Interviewer: The target is a DUF4440 domain-containing protein from Hyphomicrobiales, possibly just one domain of it.

Target sequence: MPNLKEHILALEKSLMTPELRWSADALESVLSPDFREFGRSGLASGYRDTIAHLTSEVTPLDMTIDDFELAMVSDTVALATYRSTRRLDGGDRLESLRSSIWRRDEDGEWRMVFHQGTPARTA

Starting minibinder: SEEEKAYNFYLYLQRLREVAEQFDFDDSPEMQEFKRLLRSGNPDYFEELRRMQKTPKIRYFIAEYQDFV

Predicted structure:
């Protein structure tokens, strides 16, 4: 089995795919019902709003992850931190520093409880 | 369901409206029309709003303020 860091990284990457982002059922399996996000927009979102927003996006996300780190806060709670780069048409890039809190639920599944994105300056 | 998808799209459009109204973006005719259609809340404009989101100016606006999750 992959170690937990590899597992959580795979989950973060999956949230960047159309398969998950455009499927409410898939998102409900990965996000905790008490999920909250403080987005790079400066606005906050909850579970239902996040699912509505992602499944309504019209442009696929072209984003990569660098500097991924996972820190165990407890046996069932992990903090993921990383840098993301979103590629835009014409070669422009948007970078963000990101954090997520993942929790292992009673069914044994890890679900995202919190996400925050902060605009970063170009590396 | 189709009803859930339509409601979700409506919620998404309301977030885009909130972002557009909170920040002072350029006042090009395209952006002004996008904001006008967003403010209407009228489902008859959903297909036009989908098409507009693929245009270069509006696509960059969305990417700049799109939240990750």
């Amino acid at each position: 089995m992959p170690n937990l860091k590899e597992h959580i990284l795979a989950l973060e990457k999956s949230l960047m795919t159309p398969e998950l982002r455009w499927s409410a059922d898939a998102l409900e399996s990965v996000l905790s019902p008490d999920f909250r996000e403080f987005g790079r927009s400066g606005l906050a979102s909850g579970y239902r709003d996040t699912i509505a927003h992602l499944t309504s996006e019209v442009t696929p996300l072209d984003m990569t992850i660098d500097d991924f780190e996972l820190a165990m806060v407890s046996d069932t709670v992990a903090l993921a931190t990383y840098r993301s780069t979103r590629r835009l048409d014409g070669g422009d890039r948007l970078e963000s520093l990101r954090s997520s809190i993942w929790r292992r639920d009673e069914d044994g599944e890890w679900r995202m409880v919190f996400h925050q994105g902060t605009p970063a300056r170009t590396a | 369901s189709e009803e859930e998808k339509a409601y979700n799209f409506y919620l998404y459009l309301q977030r885009l409206r909130e972002v557009a109204e909170q920040f002072d973006f350029d006042d090009s005719p395209e952006m002004q029309e996008f904001k006008r259609l967003l403010r209407s809340g009228n489902p008859d404009y959903f297909e036009e709003l989908r098409r507009m989101q693929k245009t270069p100016k509006i696509r960059y606006f969305i990417a700049e303020y799109q939240d990750f999750v």

Designer: Every structure and every effect on binding here is computed by a model, not measured.

Interviewer: The first mutant changes asparagine 8 to leucine in the binder's first helix. Asn8 rests against the target's Ala52, and its backbone hydrogen-bonds to Ser56. What happens?

Designer: Predicted affinity falls sharply, and the starting sequence remains the working design. The model cannot place the mutant with confidence, so there are no new contacts to trust. A larger, greasy side chain may fit poorly against this target helix.

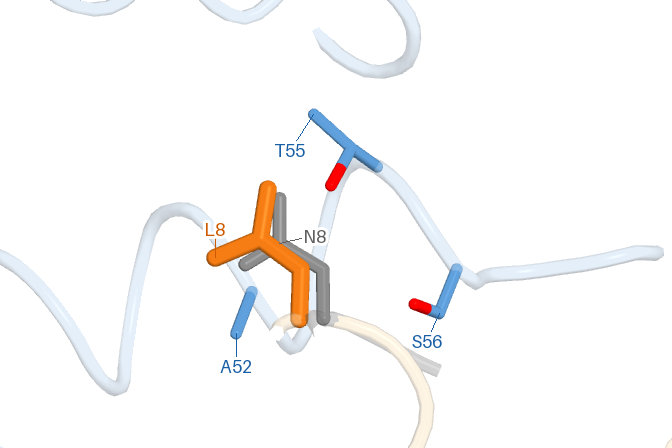
Asparagine 8 to leucine near the target's Ala52, Thr55 and Ser56, with the old side chain gray, the new one orange and target residues blue. These views use one predicted model apiece and draw its polar contacts as dashes; the text follows the consensus of the predictions, so the two can differ.

Interviewer: What about something smaller at that same contact with Ala52 and Ser56, asparagine 8 to valine?

Designer: It is also a far poorer predicted binder, again without a reliable pose. Size alone is therefore an unlikely explanation. Both replacements are nonpolar, which suggests the site prefers asparagine's polar amide, though a hydrogen bond made by the backbone doesn't explain why.

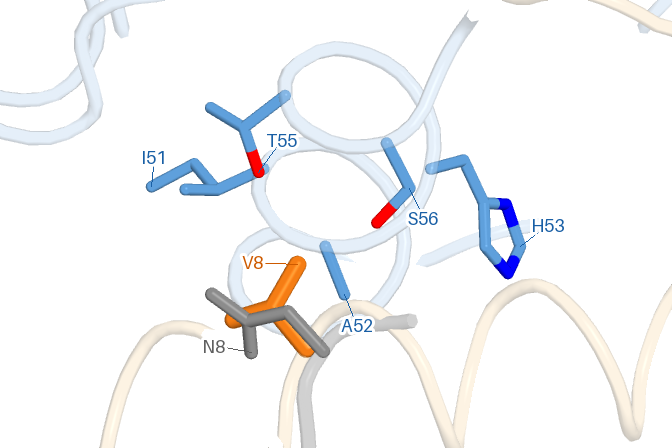
Asparagine 8 to valine, laid onto the earlier design's pose, beside the target's Ala52, His53 and Ser56.

Interviewer: In the binder's third helix, Arg50 leans on the target's Val58. How does arginine 50 to lysine fare?

Designer: Predicted affinity is essentially unchanged, so Arg50 stays. Lysine lies against Val58 too, probably because both residues offer a long hydrocarbon stem.

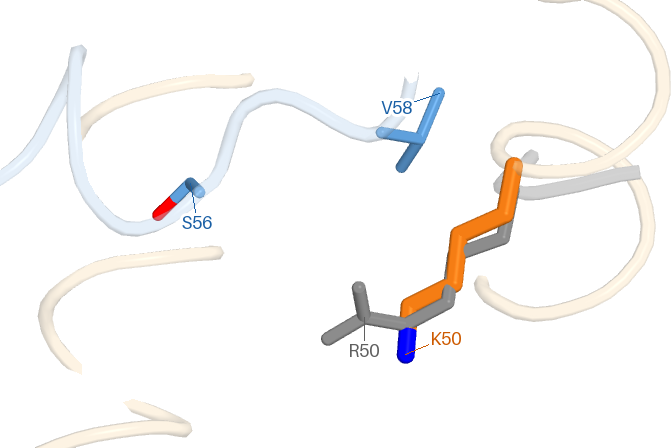
Arginine 50 to lysine, with the target's Ser56 and Val58.

Interviewer: Now a pair: arginine 15 to methionine and tyrosine 60 to arginine. Arg15, in the first helix, touches the target's Leu43 and His53 and hydrogen-bonds to Ser45 and the Ala44 backbone. Tyr60, in the fourth helix, sits on the target's Leu88.

Designer: This mutant is a better predicted binder and becomes the working design. Met15 gives up the hydrogen bonds but still meets Leu43 and His53, while Arg60 forms a salt bridge with the target's Asp92. The binder's Val19 also reaches Leu43, and its Glu64 loses a salt bridge to the target's Arg40. Methionine plausibly suits a leucine neighbor, and arginine an acidic one, but neither swap can take the credit alone.

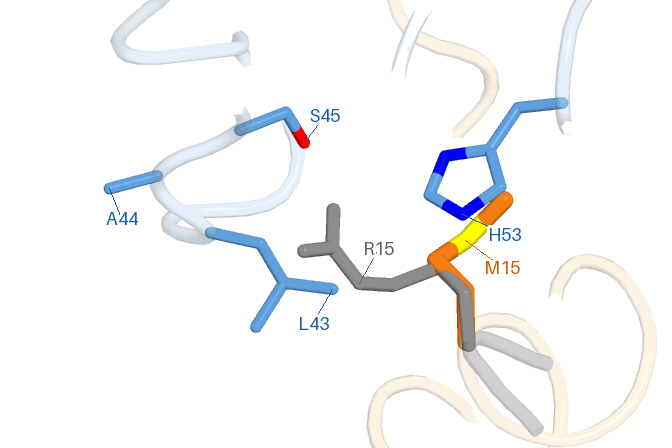
Arginine 15 to methionine, with the target's Leu43, Ala44, Ser45 and His53.

Interviewer: Next are arginine 50 to phenylalanine and valine 69 to tyrosine. Arg50 touches Val58. Val69, which ends the binder's tail, nestles against the target's Phe35, Met112 and His115, with a backbone hydrogen bond to Glu37.

Designer: Predicted affinity is much lower, and neither swap is kept. Phe50 still contacts Val58. Tyr69 retains Met112, His115 and the Glu37 bond, but trades Phe35 for the target's Leu15. Tyrosine may be too bulky for that pocket, although the phenylalanine could equally be responsible.

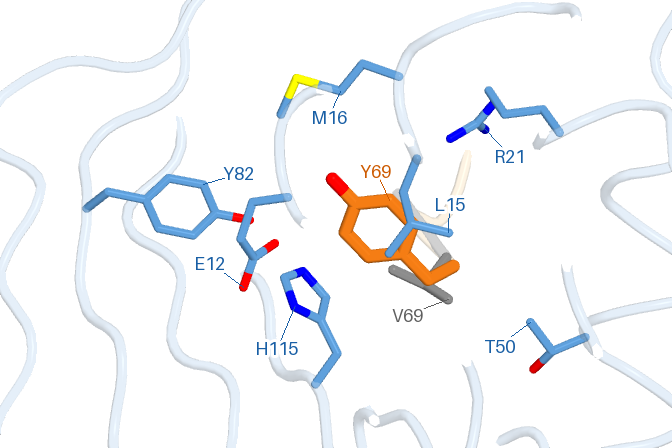
Valine 69 to tyrosine, with target residues including Leu15, Arg21, Thr50 and His115.

Interviewer: Just before it in the tail, Phe68 lies against the target's Arg98, and its backbone bonds to Glu37. What does phenylalanine 68 to glycine do?

Designer: It is predicted to boost binding, and it joins the working design. The Gly68 backbone hydrogen-bonds to Arg98, and the pose shifts. The binder's Met15, Pro56 and Arg59 pick up the target's Asp49, Asp89 and Leu88, respectively, while its Tyr12, Glu18 and Glu64 each give up some contact. Glycine allows backbone angles that other residues resist, so it may let the tail settle more comfortably.

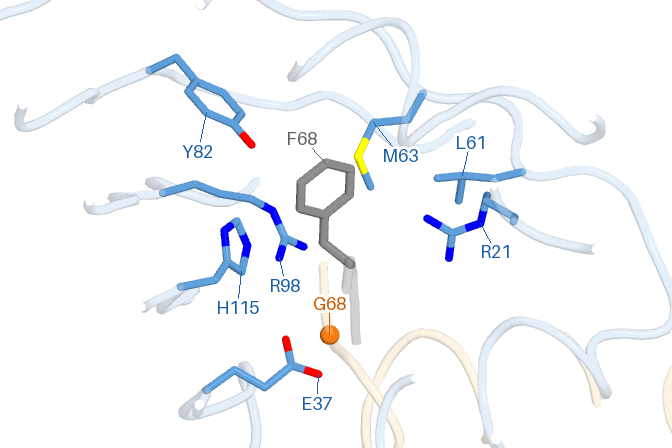
Phenylalanine 68 to glycine, with target residues including Arg21, Glu37, Arg98 and His115.

Interviewer: In this pose, Val69 touches the target's Phe35, Met112 and His115, and its backbone bonds to Arg21 and Glu37. How about valine 69 to isoleucine?

Designer: The swap is computed to be unfavorable, so valine stays. Isoleucine keeps all those contacts and adds the target's Leu31, Thr50 and Leu54. Elsewhere, the binder's Phe9 and Glu64 gain backbone bonds and Met15 regains Leu43, but the recently acquired contacts with Asp49, Asp89 and Leu88 disappear. The contacts don't clearly explain the drop, but a fuller pocket evidently need not mean higher predicted affinity.

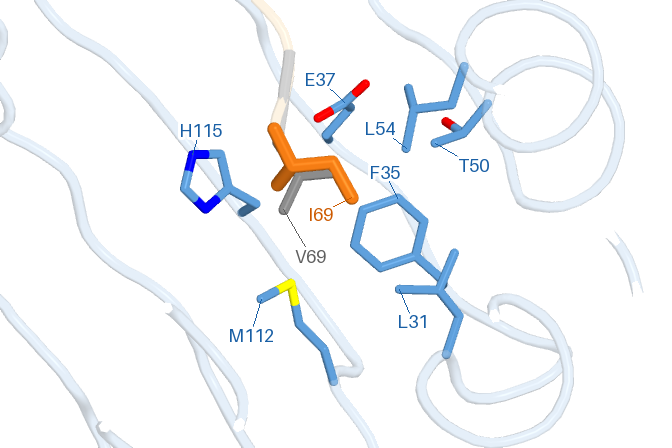
Valine 69 to isoleucine amid the target's Leu31, Phe35, Thr50, Leu54, Met112 and His115.

Interviewer: Back in the third helix, the binder's Gln53 rests on the target's Val58. What comes of glutamine 53 to methionine?

Designer: Predicted affinity rises, and Met53 is carried forward. It covers the same valine, probably as a better match for a nonpolar surface than glutamine's amide. The binder's Phe9, Tyr12 and Met15 also regain contact with the target's Ser56, Glu57 and Leu43, while Met15 leaves Asp49 and Arg59 loses some packing. The benefit may not be purely local.

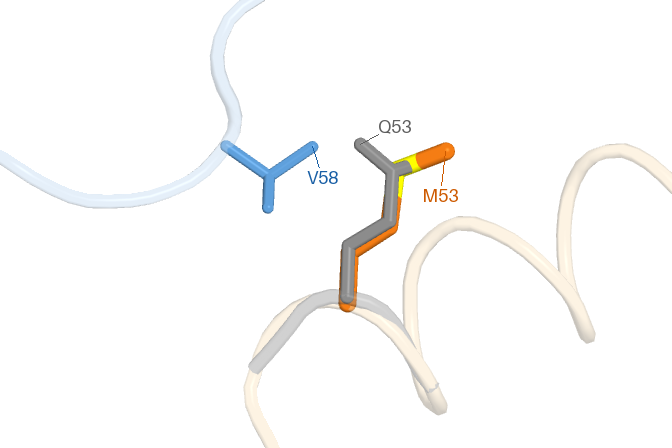
Glutamine 53 to methionine beside the target's Val58.

Interviewer: With Met53 in place, Val69 lies against Glu37, Met112 and His115, its backbone still bonded to Arg21 and Glu37. What does valine 69 to isoleucine do here?

Designer: Predicted affinity holds about level, and the working design keeps valine. Isoleucine again reaches Leu31, Phe35, Thr50 and Leu54, while the binder's Phe23 and Lys54 lose touch with the target's Ser41 and Thr59. Gains and losses may cancel. The cost of a swap seems to depend on the surrounding design.

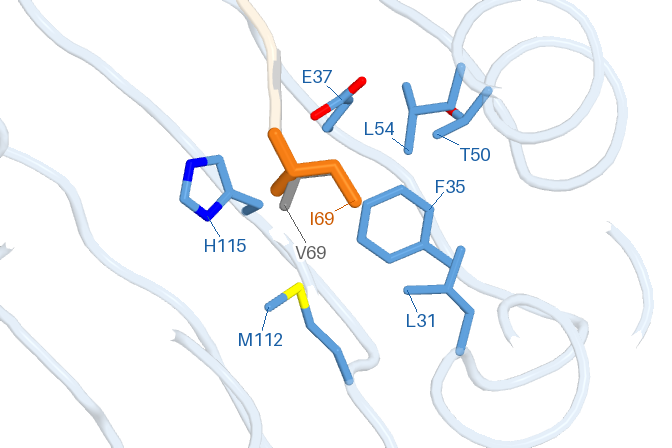
Valine 69 to isoleucine, with the target's Leu31, Phe35, Glu37, Leu54 and His115.

Interviewer: Gln22, in the binder's first helix, only grazes the target's Ser41. And glutamine 22 to glutamate?

Designer: It is computed to be neutral and isn't adopted. Glu22 makes no lasting contact with the target, so the added charge probably has little to act on.

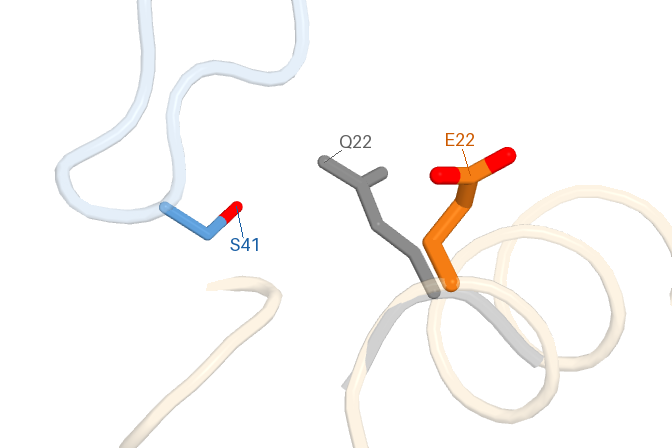
Glutamine 22 to glutamate near the target's Ser41.

Interviewer: On the same helix, Leu11 sits against the target's Ala52. Does leucine 11 to isoleucine matter?

Designer: The mutant is a comparable predicted binder, so Leu11 remains. Isoleucine meets Ala52 as well, and this small nonpolar contact seems indifferent to where the side chain branches.

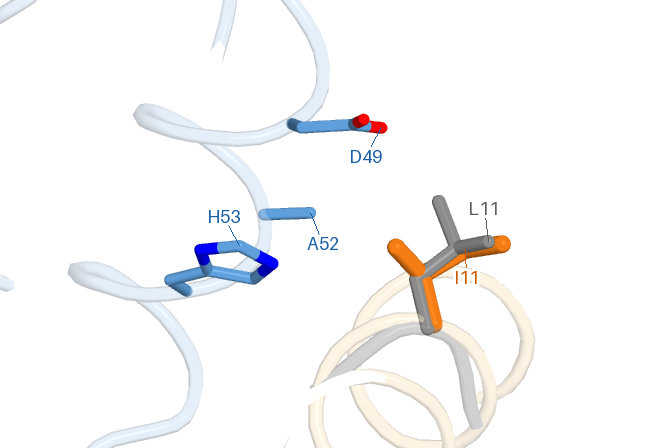
Leucine 11 to isoleucine, with the target's Asp49, Ala52 and His53.

Interviewer: Ala63, in the fourth helix, lies against the target's Arg86 and Leu88. What is the effect of alanine 63 to glutamate?

Designer: It is predicted to diminish binding, and alanine is retained. Glu63 touches both residues but forms no salt bridge with Arg86. The binder's Arg59, Arg60 and Asp67 gain contacts, while Lys54 leaves the target's Thr59, Pro56 leaves Asp89, and Glu64 loses the Arg40 salt bridge it has in the working design. A larger, unpaired acid beside a leucine may disturb how this helix sits.

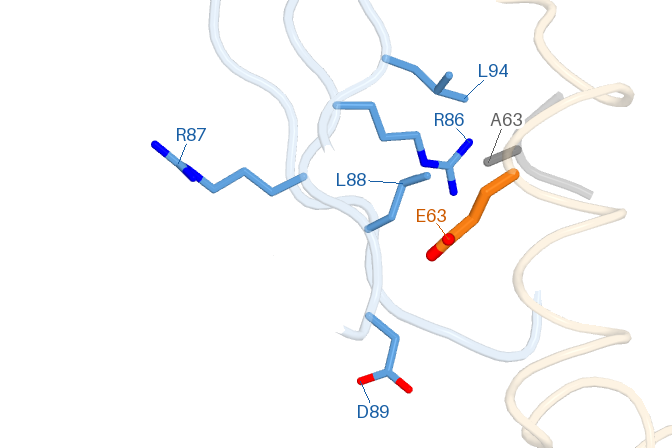
Alanine 63 to glutamate, with the target's Arg86, Leu88, Asp89 and Leu94.

Interviewer: The tail's Asp67 rests on the target's Arg40 and hydrogen-bonds to its backbone through both side chain and main chain. How does aspartate 67 to asparagine compare?

Designer: Predicted affinity barely moves, and Asp67 stays. Asn67 lies against the target's Gly39 without those bonds, and the salt bridge from Glu64 to Arg40 goes too. That suggests these polar contacts contribute little on balance, perhaps because water can replace them.

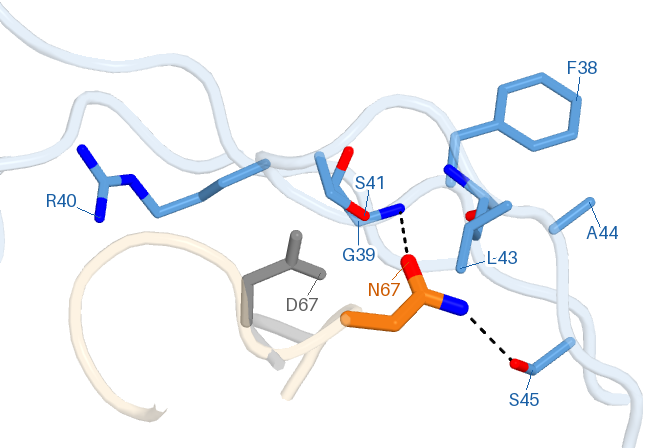
Aspartate 67 to asparagine beside the target's Gly39, Arg40 and Ser41.

Interviewer: Take arginine 59 to glutamine together with valine 69 to isoleucine. Arg59, in the fourth helix, forms a salt bridge with the target's Asp89, and Val69 occupies the pocket by Met112 and His115.

Designer: Predicted affinity falls steeply, and both swaps are dropped. Gln59 hydrogen-bonds to the backbone of the target's Val58 instead, the binder's Arg60 picks up Leu88, and Ile69 makes its familiar wider contacts. Since isoleucine alone is neutral in this working design, losing Arg59 and its charge pairing is the likely cause.

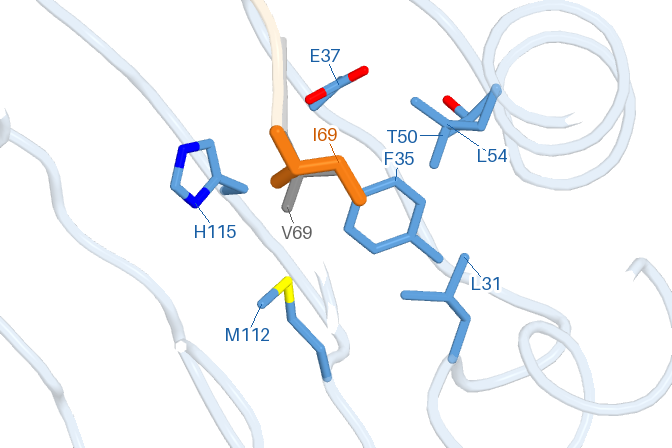
Valine 69 to isoleucine, with the target's Phe35, Glu37, Thr50, Met112 and His115.

Interviewer: What about leucine 11 to isoleucine, at the Ala52 contact, combined with valine 69 to isoleucine, at Met112 and His115?

Designer: Predicted affinity is about the same, and the working design is unchanged. Ile11 keeps Ala52, and Ile69 extends to Leu31, Phe35, Thr50 and Leu54. Each is neutral alone here, and they show no sign of reinforcing each other.

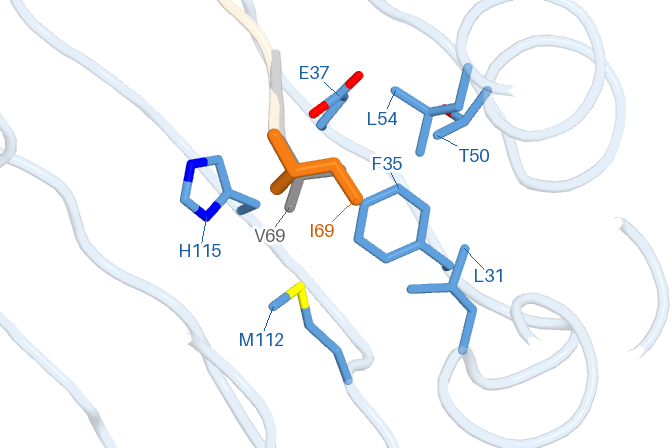
Valine 69 to isoleucine, surrounded by the target's Leu31, Thr50, Leu54, Met112 and His115.

Interviewer: Gln66, at the start of the tail, just brushes the target's Glu57. What follows from glutamine 66 to isoleucine?

Designer: The swap is computed to make little difference and is left out. Ile66 finds no stable partner, and Glu64 again loses its salt bridge to Arg40. Neither position 66 nor that bridge seems to bear much load.

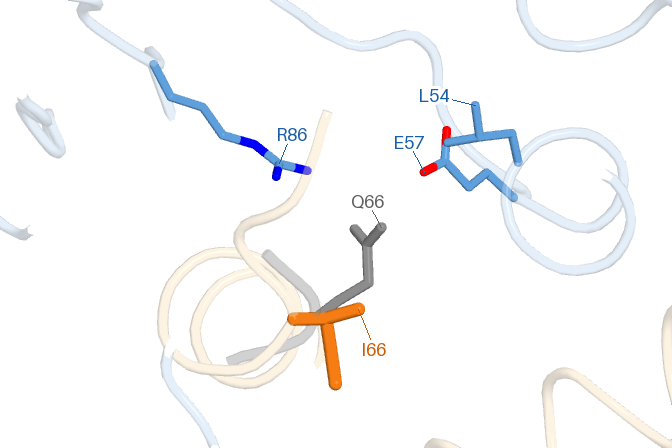
Glutamine 66 to isoleucine near the target's Leu54, Glu57 and Arg86.

Interviewer: Which design comes out best overall?

Designer: The one carrying arginine 15 to methionine, glutamine 53 to methionine, tyrosine 60 to arginine and phenylalanine 68 to glycine. It is a far better predicted binder than the start, with a confidently modelled interface.

Final sequence: SEEEKAYNFYLYLQMLREVAEQFDFDDSPEMQEFKRLLRSGNPDYFEELRRMMKTPKIRRFIAEYQDGV

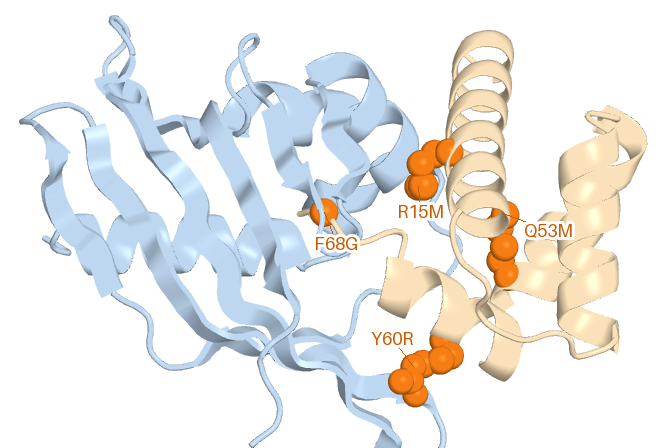
The whole final complex, with the target pale blue, the binder pale orange and side chains that differ from the start as orange spheres.

Interviewer: So what does this target want from a binder?

Designer: Along the first helix, the predictions favor polar Asn8 by the target's Ala52 and Ser56, with the binder's Tyr12 and Met15 covering His53. The target's Val58 suits the binder's nonpolar Met53. On the fourth helix, they favor Arg59 and Arg60 facing the target's Asp89 and Asp92, and a small Ala63 against Arg86 and Leu88. Met15 and Arg60 are supported only as a pair. In the tail, they favor flexible Gly68 and a compact Val69, its backbone held by the target's Arg21 and Glu37.

Binder positions 11, 22, 66 and 67 tolerate the swaps tried, as does 50 with lysine. The predictions argue against leucine or valine at 8, glutamate at 63, giving up Arg59, and combining aromatics at 50 and 69. Isoleucine at 69 touches more of the target but never raises predicted affinity.